Student: How does the starting minibinder sit on its target, a hemerythrin-like domain-containing protein from Candidatus Glassbacteria?

Target: MVAIDELLHEHRAVETMLEVLDRLCGKLAEGGKKELNDLKSILEFLEVFVDKCHHAKEEKELFPALRESGRRKWEGEIEELLADHEKGRALVHELKASLGSVPSSMNAAHAATTAKAREYIALLNEHIENEEKLFQAADKLLSQSRQQELKTRFDKIEAERIGPGRHEQFHRLIDSLKAEYLR

Starting design: NSRELRRRRNRRIFIRYDRLNDRLFREYFEMRRIVRRHRHDPRIRRRFRRLYRRLLRLMQRIQRRMEELQQQQ

Co-folded model of the target and the binder:
Amino acid sequence: MVAIDELLHEHRAVETMLEVLDRLCGKLAEGGKKELNDLKSILEFLEVFVDKCHHAKEEKELFPALRESGRRKWEGEIEELLADHEKGRALVHELKASLGSVPSSMNAAHAATTAKAREYIALLNEHIENEEKLFQAADKLLSQSRQQELKTRFDKIEAERIGPGRHEQFHRLIDSLKAEYLR
Amino acid sequence: NSRELRRRRNRRIFIRYDRLNDRLFREYFEMRRIVRRHRHDPRIRRRFRRLYRRLLRLMQRIQRRMEELQQQQ
């Protein structure tokens, strides 16, 4: 259905970028300015595309709609997914902070950044897997007209949080980094 | 000097663990691709989900050992 399919499509983009992040981490020890700039671009994608937009669609629209329709049947699952969003925010903040530090050992610096990035990758991949079980339930519970209403509200969130042209920029970023790091 | 020799040995072990984690993450992503390709088959999904979750636990243990080696420096 329209709203759930949009979120599923976005999950595919996120999963692609998570694999790019892992491949980039494998190159950080020998990388230069280009790899550092690519890492900064990925962190912006995680902050804006994933957290400010995709998670906002879930937090502000989908999860409340499920609570309303499901008479709180899914409350435990929703609370776990919300906790994952908070953990993800914290990990992105820590990763951004680590880019401002220059430790005395190059191997230790890249290993710490790689470890934090891989913690985020594992968190988000498990999160997506668990969340899509909830999406299957949502697709059965929410009528076609209700999902169209959600889609309209998703469009408003996207316009407010990403803005014109930037959604397309993120898709071009994914395609470019995929071609470079995933071959 | 024994302290310097221990630091060099710990650095070499750390690098080996780092390389192992790189390979394990590639296997983890391969297993996730298999699950995605066969999402209609619950037996394949359960089998490979169990496997890549075990991989994640192994990688977490390796990461803890790498952190211990850094603290010994």
């Amino acid at each position: 259905m329209v709203a759930i399919d949009e979120l599923l499509h976005e999950h595919r983009a996120v999963e692609t970028m998570l694999e790019v992040l892992d491949r980039l981490c494998g190159k950080l020890a020998e990388g230069g300015k280009k790899e550092l700039n690519d890492l900064k671009s990925i962190l912006e994608f995680l902050e804006v595309f994933v957290d400010k937009c995709h998670h906002a669609k879930e937090e502000k629209e989908l999860f409340p709609a499920l609570r309303e329709s499901g008479r709180r049947k899914w409350e435990g699952e929703i609370e776990e997914l919300l906790a994952d969003h908070e953990k993800g925010r914290a990990l992105v903040h820590e990763l951004k902070a680590s880019l401002g530090s220059v430790p005395s050992s190059m191997n230790a610096a890249h290993a710490a950044t790689t470890a934090k990035a891989r913690e985020y990758i594992a968190l988000l991949n498990e999160h997506i897997e668990n969340e899509e079980k909830l999406f299957q339930a949502a697709d059965k519970l929410l009528s076609q007209s209700r999902q169209q209403e959600l889609k309209t509200r998703f469009d408003k969130i996207e316009a407010e949080r990403i803005g014109p042209g930037r959604h397309e920029q993120f898709h071009r970023l994914i395609d470019s980094l995929k071609a470079e790091y995933l071959r | 000097n024994s302290r310097e020799l221990r630091r060099r040995r710990n650095r070499r072990i750390f690098i080996r663990y780092d390389r192992l984690n790189d390979r394990l993450f590639r296997e983890y992503f391969e297993m996730r691709r298999i699950v995605r390709r066969h999402r209609h088959d619950p037996r394949i999904r359960r089998r490979f989900r169990r496997l890549y979750r075990r991989l994640l636990r192994l990688m977490q243990r390796i990461q803890r050992r790498m952190e211990e080696l850094q603290q010994q420096q």

Tutor: Two binder helices lie against a helical, largely acidic surface. On the first, D22 pairs with target R118, F25 and F29 rest against the target's own D22 and its neighbours, and Y28 hydrogen-bonds to target N125. On the second, L56 meets target A122. Arginines from both reach target glutamates. All structures and outcomes here are predictions, so real binding may differ.

Student: What does D22E do in the first trial?

Tutor: It scores below the start, which remains the incumbent. The longer glutamate still touches target R118 but loses the salt bridge, suggesting that reach matters as well as charge.

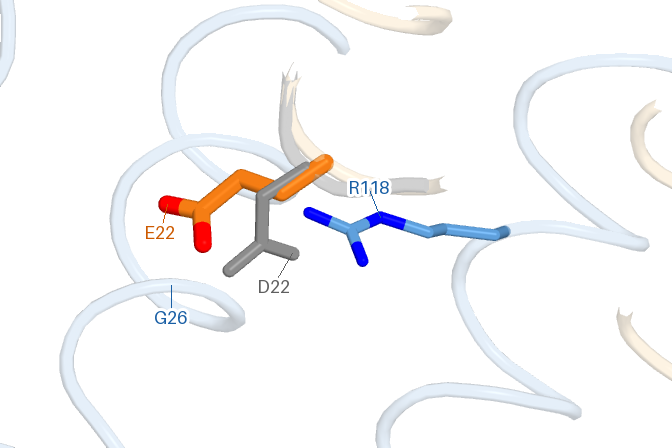
D22E near target G26 and R118, with the old side chain gray, the new one orange and target residues blue. Only one of the repeated predictions is pictured each time, with dashes for its possible hydrogen bonds; some don't hold up in repeat predictions, and the text doesn't count them.

Student: And F25L, F29Y and R49M together?

Tutor: They are predicted to bind far worse. The binder has no reliable placement, so its new contacts are unknown. The substitutions remove the ring against target R118, add a hydroxyl near target L18 and I121, and take away a second-helix charge paired with target E129. Any could be responsible.

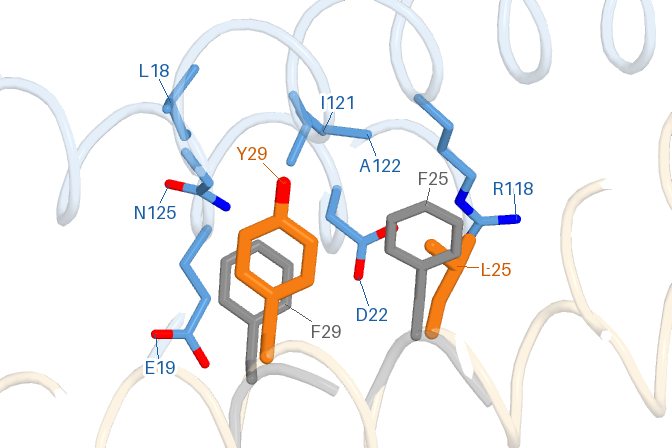
F29Y and F25L, overlaid on the earlier pose, near target L18, D22, R118 and I121.

Student: What about D22A, F25I and F29K?

Tutor: This variant scores far below the incumbent, and its position is uncertain. Alanine cannot keep the salt bridge to target R118, and both rings beside target D22 are gone, but these effects cannot be separated.

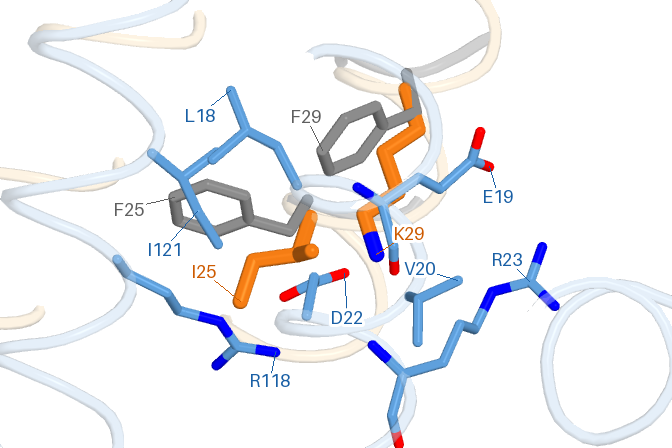
F29K and F25I, overlaid on the earlier pose, near target E19, D22 and R118.

Student: Suppose D22A comes with F25V?

Tutor: Predicted binding is again far worse, with no dependable pose. Binder F29 is intact, so changing the pair that meets target R118 is enough to do the damage.

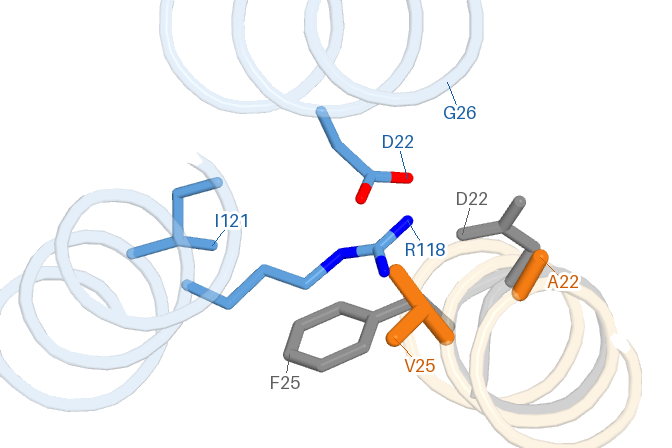
F25V and D22A, overlaid on the earlier pose, near target D22, R118 and I121.

Student: How do N10G, Y17F and R32H fare?

Tutor: The modelled interface improves, making this the incumbent. All lie on the first helix, where positions 10 and 17 have no lasting target contact before or after. H32 gives up arginine's salt bridge to target E15 but stays against N125. Binder F14, Y28 and R45 gain contacts with target N107, A122 and E129, respectively. The binder may settle more snugly, though no single substitution can take the credit.

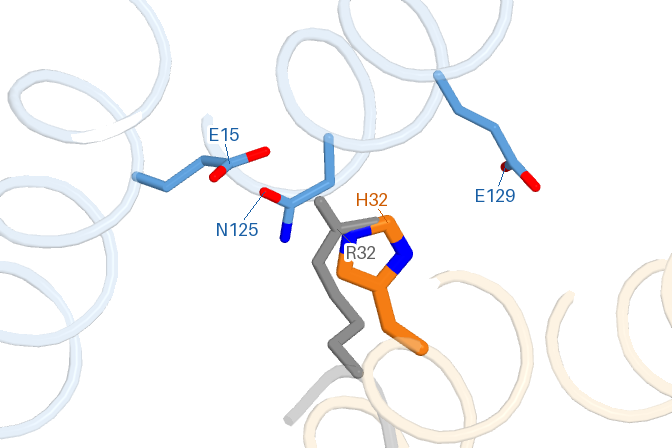
R32H beside target E15, N125 and E129.

Student: What happens on adding D22F and F25M?

Tutor: The modelled interface deteriorates sharply. F22 trades the salt bridge with target R118 for contact with G26, while M25 keeps the ring's partners, target D22, R118 and I121. Binder Y28 also loses its hydrogen bond. Greasy contact apparently does not make up for those polar links, and flexible methionine may fit less well than a ring.

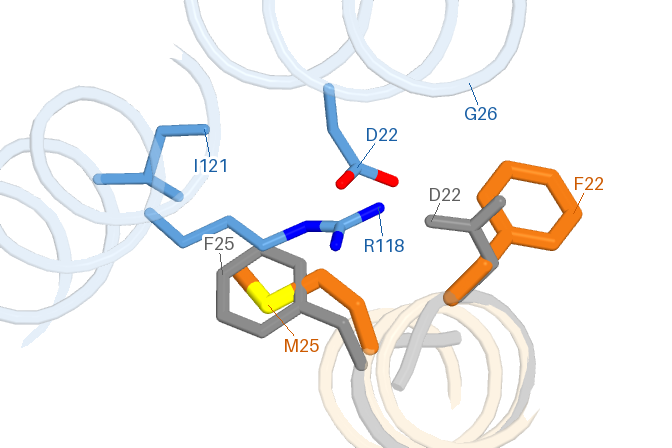
F25M and D22F among target D22, G26, R118 and I121.

Student: And F25I alone?

Tutor: It scores far below the incumbent, leaving no clear binding position. Isoleucine is hydrophobic too, so the patch formed by target D22, R118 and I121 probably needs phenylalanine's reach and flat face.

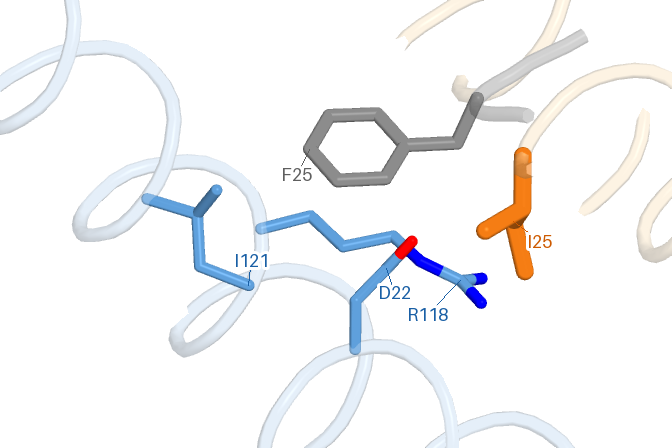
F25I beside target D22, R118 and I121.

Student: What about F29K alone?

Tutor: It is predicted to bind better and is carried forward. The ring lay against target E19, D22 and I121; lysine keeps touching that aspartate and adds a salt bridge to it. A positive charge seems to suit this acidic spot, so the earlier loss involving F29K probably came from its companions.

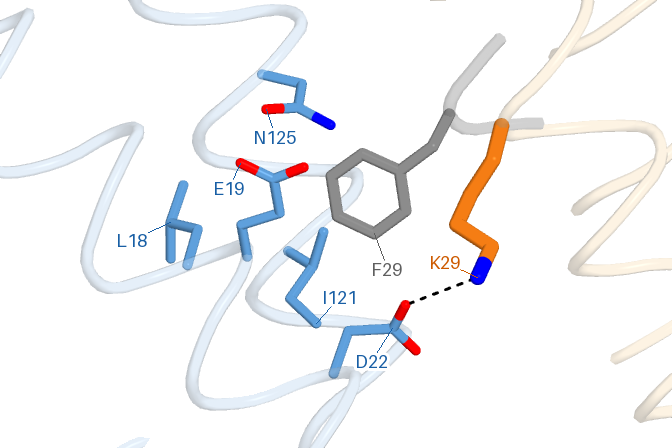
F29K near target E19, D22 and I121.

Student: How does the trial of R45F and Q71A go?

Tutor: The pair scores above the incumbent and replaces it. On the second helix, R45 sat against the like-charged target K133, whereas F45 lies along target E126, E129 and N130. Binder V35 gains contact with target E129, and loop residue R39 pairs with target E15, though close to R12. Position 71 stays off the interface, so relieved repulsion and new packing at 45 are the likelier cause, although not isolated.

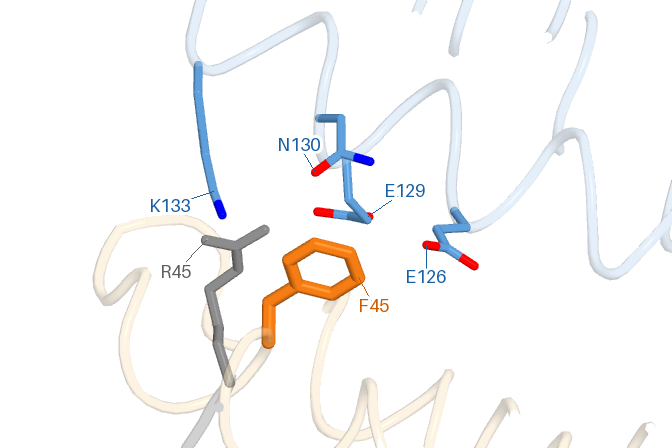
R45F with target E126, E129, N130 and K133.

Student: What do D18N, N21S and M59Y do?

Tutor: Predicted binding gets worse. On the first helix, positions 18 and 21 still only graze target A111 and R118, respectively. On the second, Y59 presses against R118, which methionine merely brushed. New salt bridges form elsewhere, but binder H32 and V35 leave target E129, perhaps because the added bulk disturbs the fit.

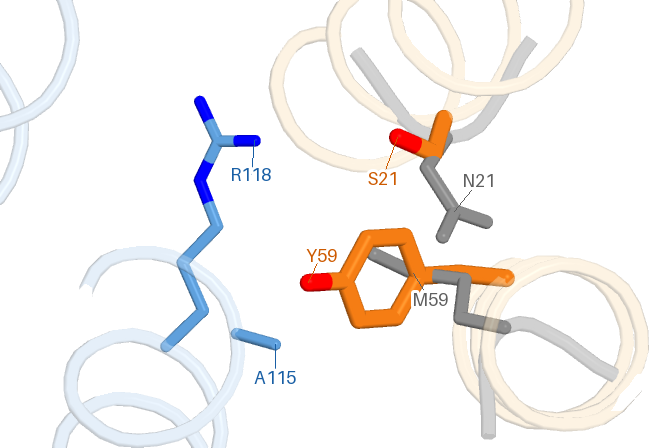
M59Y and N21S near target A115 and R118.

Student: And R11H?

Tutor: It scores about level with the incumbent, which stays. This first-helix histidine reaches target M106, where arginine had no stable contact, but brings no evident benefit.

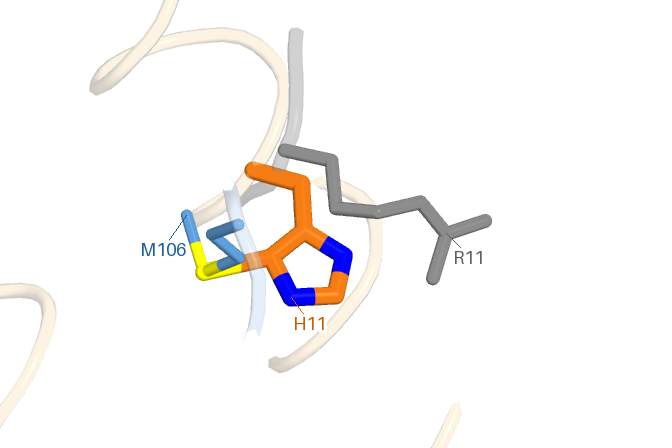
R11H beside target M106.

Student: What if R11H joins D18N and M59Y?

Tutor: That combination is predicted to bind far worse. The binder shifts, and neither H11 nor N18 holds a target contact. Y59 again presses on target R118 while binder H32 and V35 leave target E129. The tyrosine is a suspect, but D18N accompanies it both times.

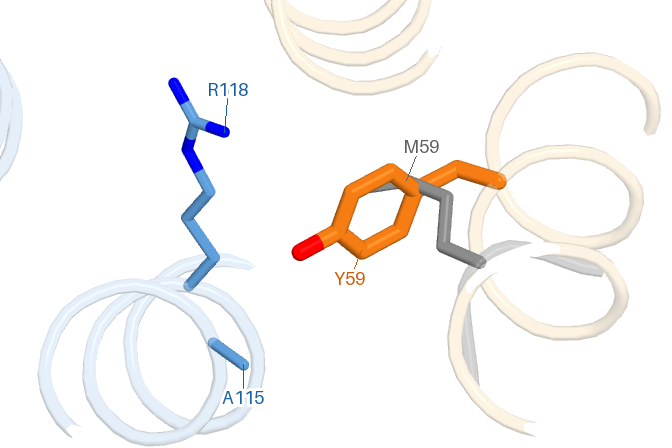
M59Y near target A115 and R118.

Student: How about Y28I with R36E?

Tutor: The modelled interface deteriorates greatly, and no trustworthy pose emerges. Isoleucine cannot make tyrosine's hydrogen bond to target N125, and glutamate reverses a first-helix charge that paired with target E19. Either could explain it.

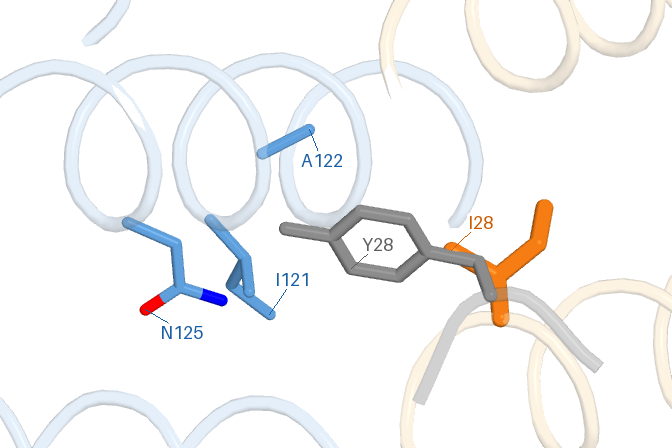
Y28I, overlaid on the earlier pose, near target I121, A122 and N125.

Student: What comes of R7D, V35M and L56F?

Tutor: They score far below the incumbent. Position 7 remains out of contact, M35 keeps valine's partner, target E129, and F56 extends beyond target A122 to R118. Binder H32 loses target E129, and binder R39 its bridge to target E15. The larger side chains may crowd a close fit.

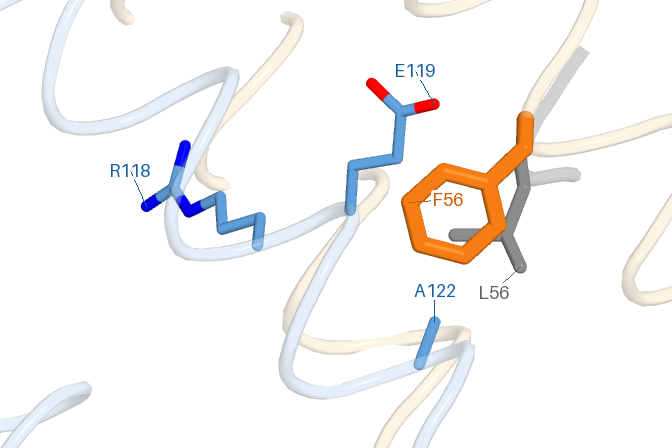
L56F near target R118, E119 and A122.

Student: And Q70H?

Tutor: Predicted binding is essentially unchanged, so the incumbent stays. Near the second helix's end, histidine keeps glutamine's contact with target A108 and adds the loop residue S105, apparently too peripheral to matter.

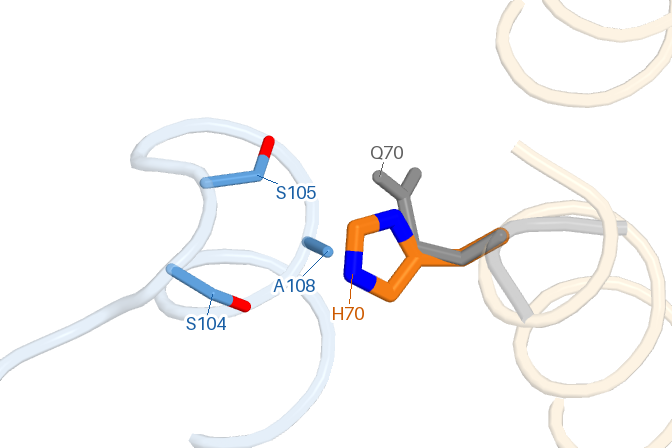
Q70H near target S104, S105 and A108.

Student: Which design is best overall?

Tutor: The one carrying N10G, Y17F, F29K, R32H, R45F and Q71A. It scores far above the start, with a confidently predicted interface.

Final design: NSRELRRRRGRRIFIRFDRLNDRLFREYKEMHRIVRRHRHDPRIFRRFRRLYRRLLRLMQRIQRRMEELQAQQ

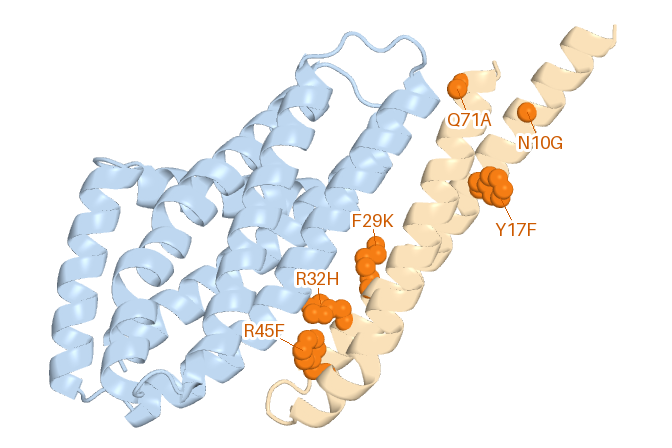
The final complex, with the target pale blue, the binder pale orange and side chains that differ from the start as orange spheres.

Student: So what does this target want from a binder?

Tutor: The predictions most clearly favor a short acid at binder position 22 for target R118, phenylalanine at 25 against target D22, R118 and I121, and lysine at 29 for target D22. Grouped substitutions suggest tyrosine at 28 and histidine at 32 by target N125, phenylalanine at 45 along target E126 to N130, and leucine at 56 on target A122. Around these, binder arginines 36, 39, 49 and 53 pair with target glutamates.

The predictions disfavor lengthening the binder's D22 or replacing its F25 with an aliphatic residue. More tentatively, they argue against losing the hydrogen bond at 28, placing an acid at 36, or adding bulk at 35, 56 and 59.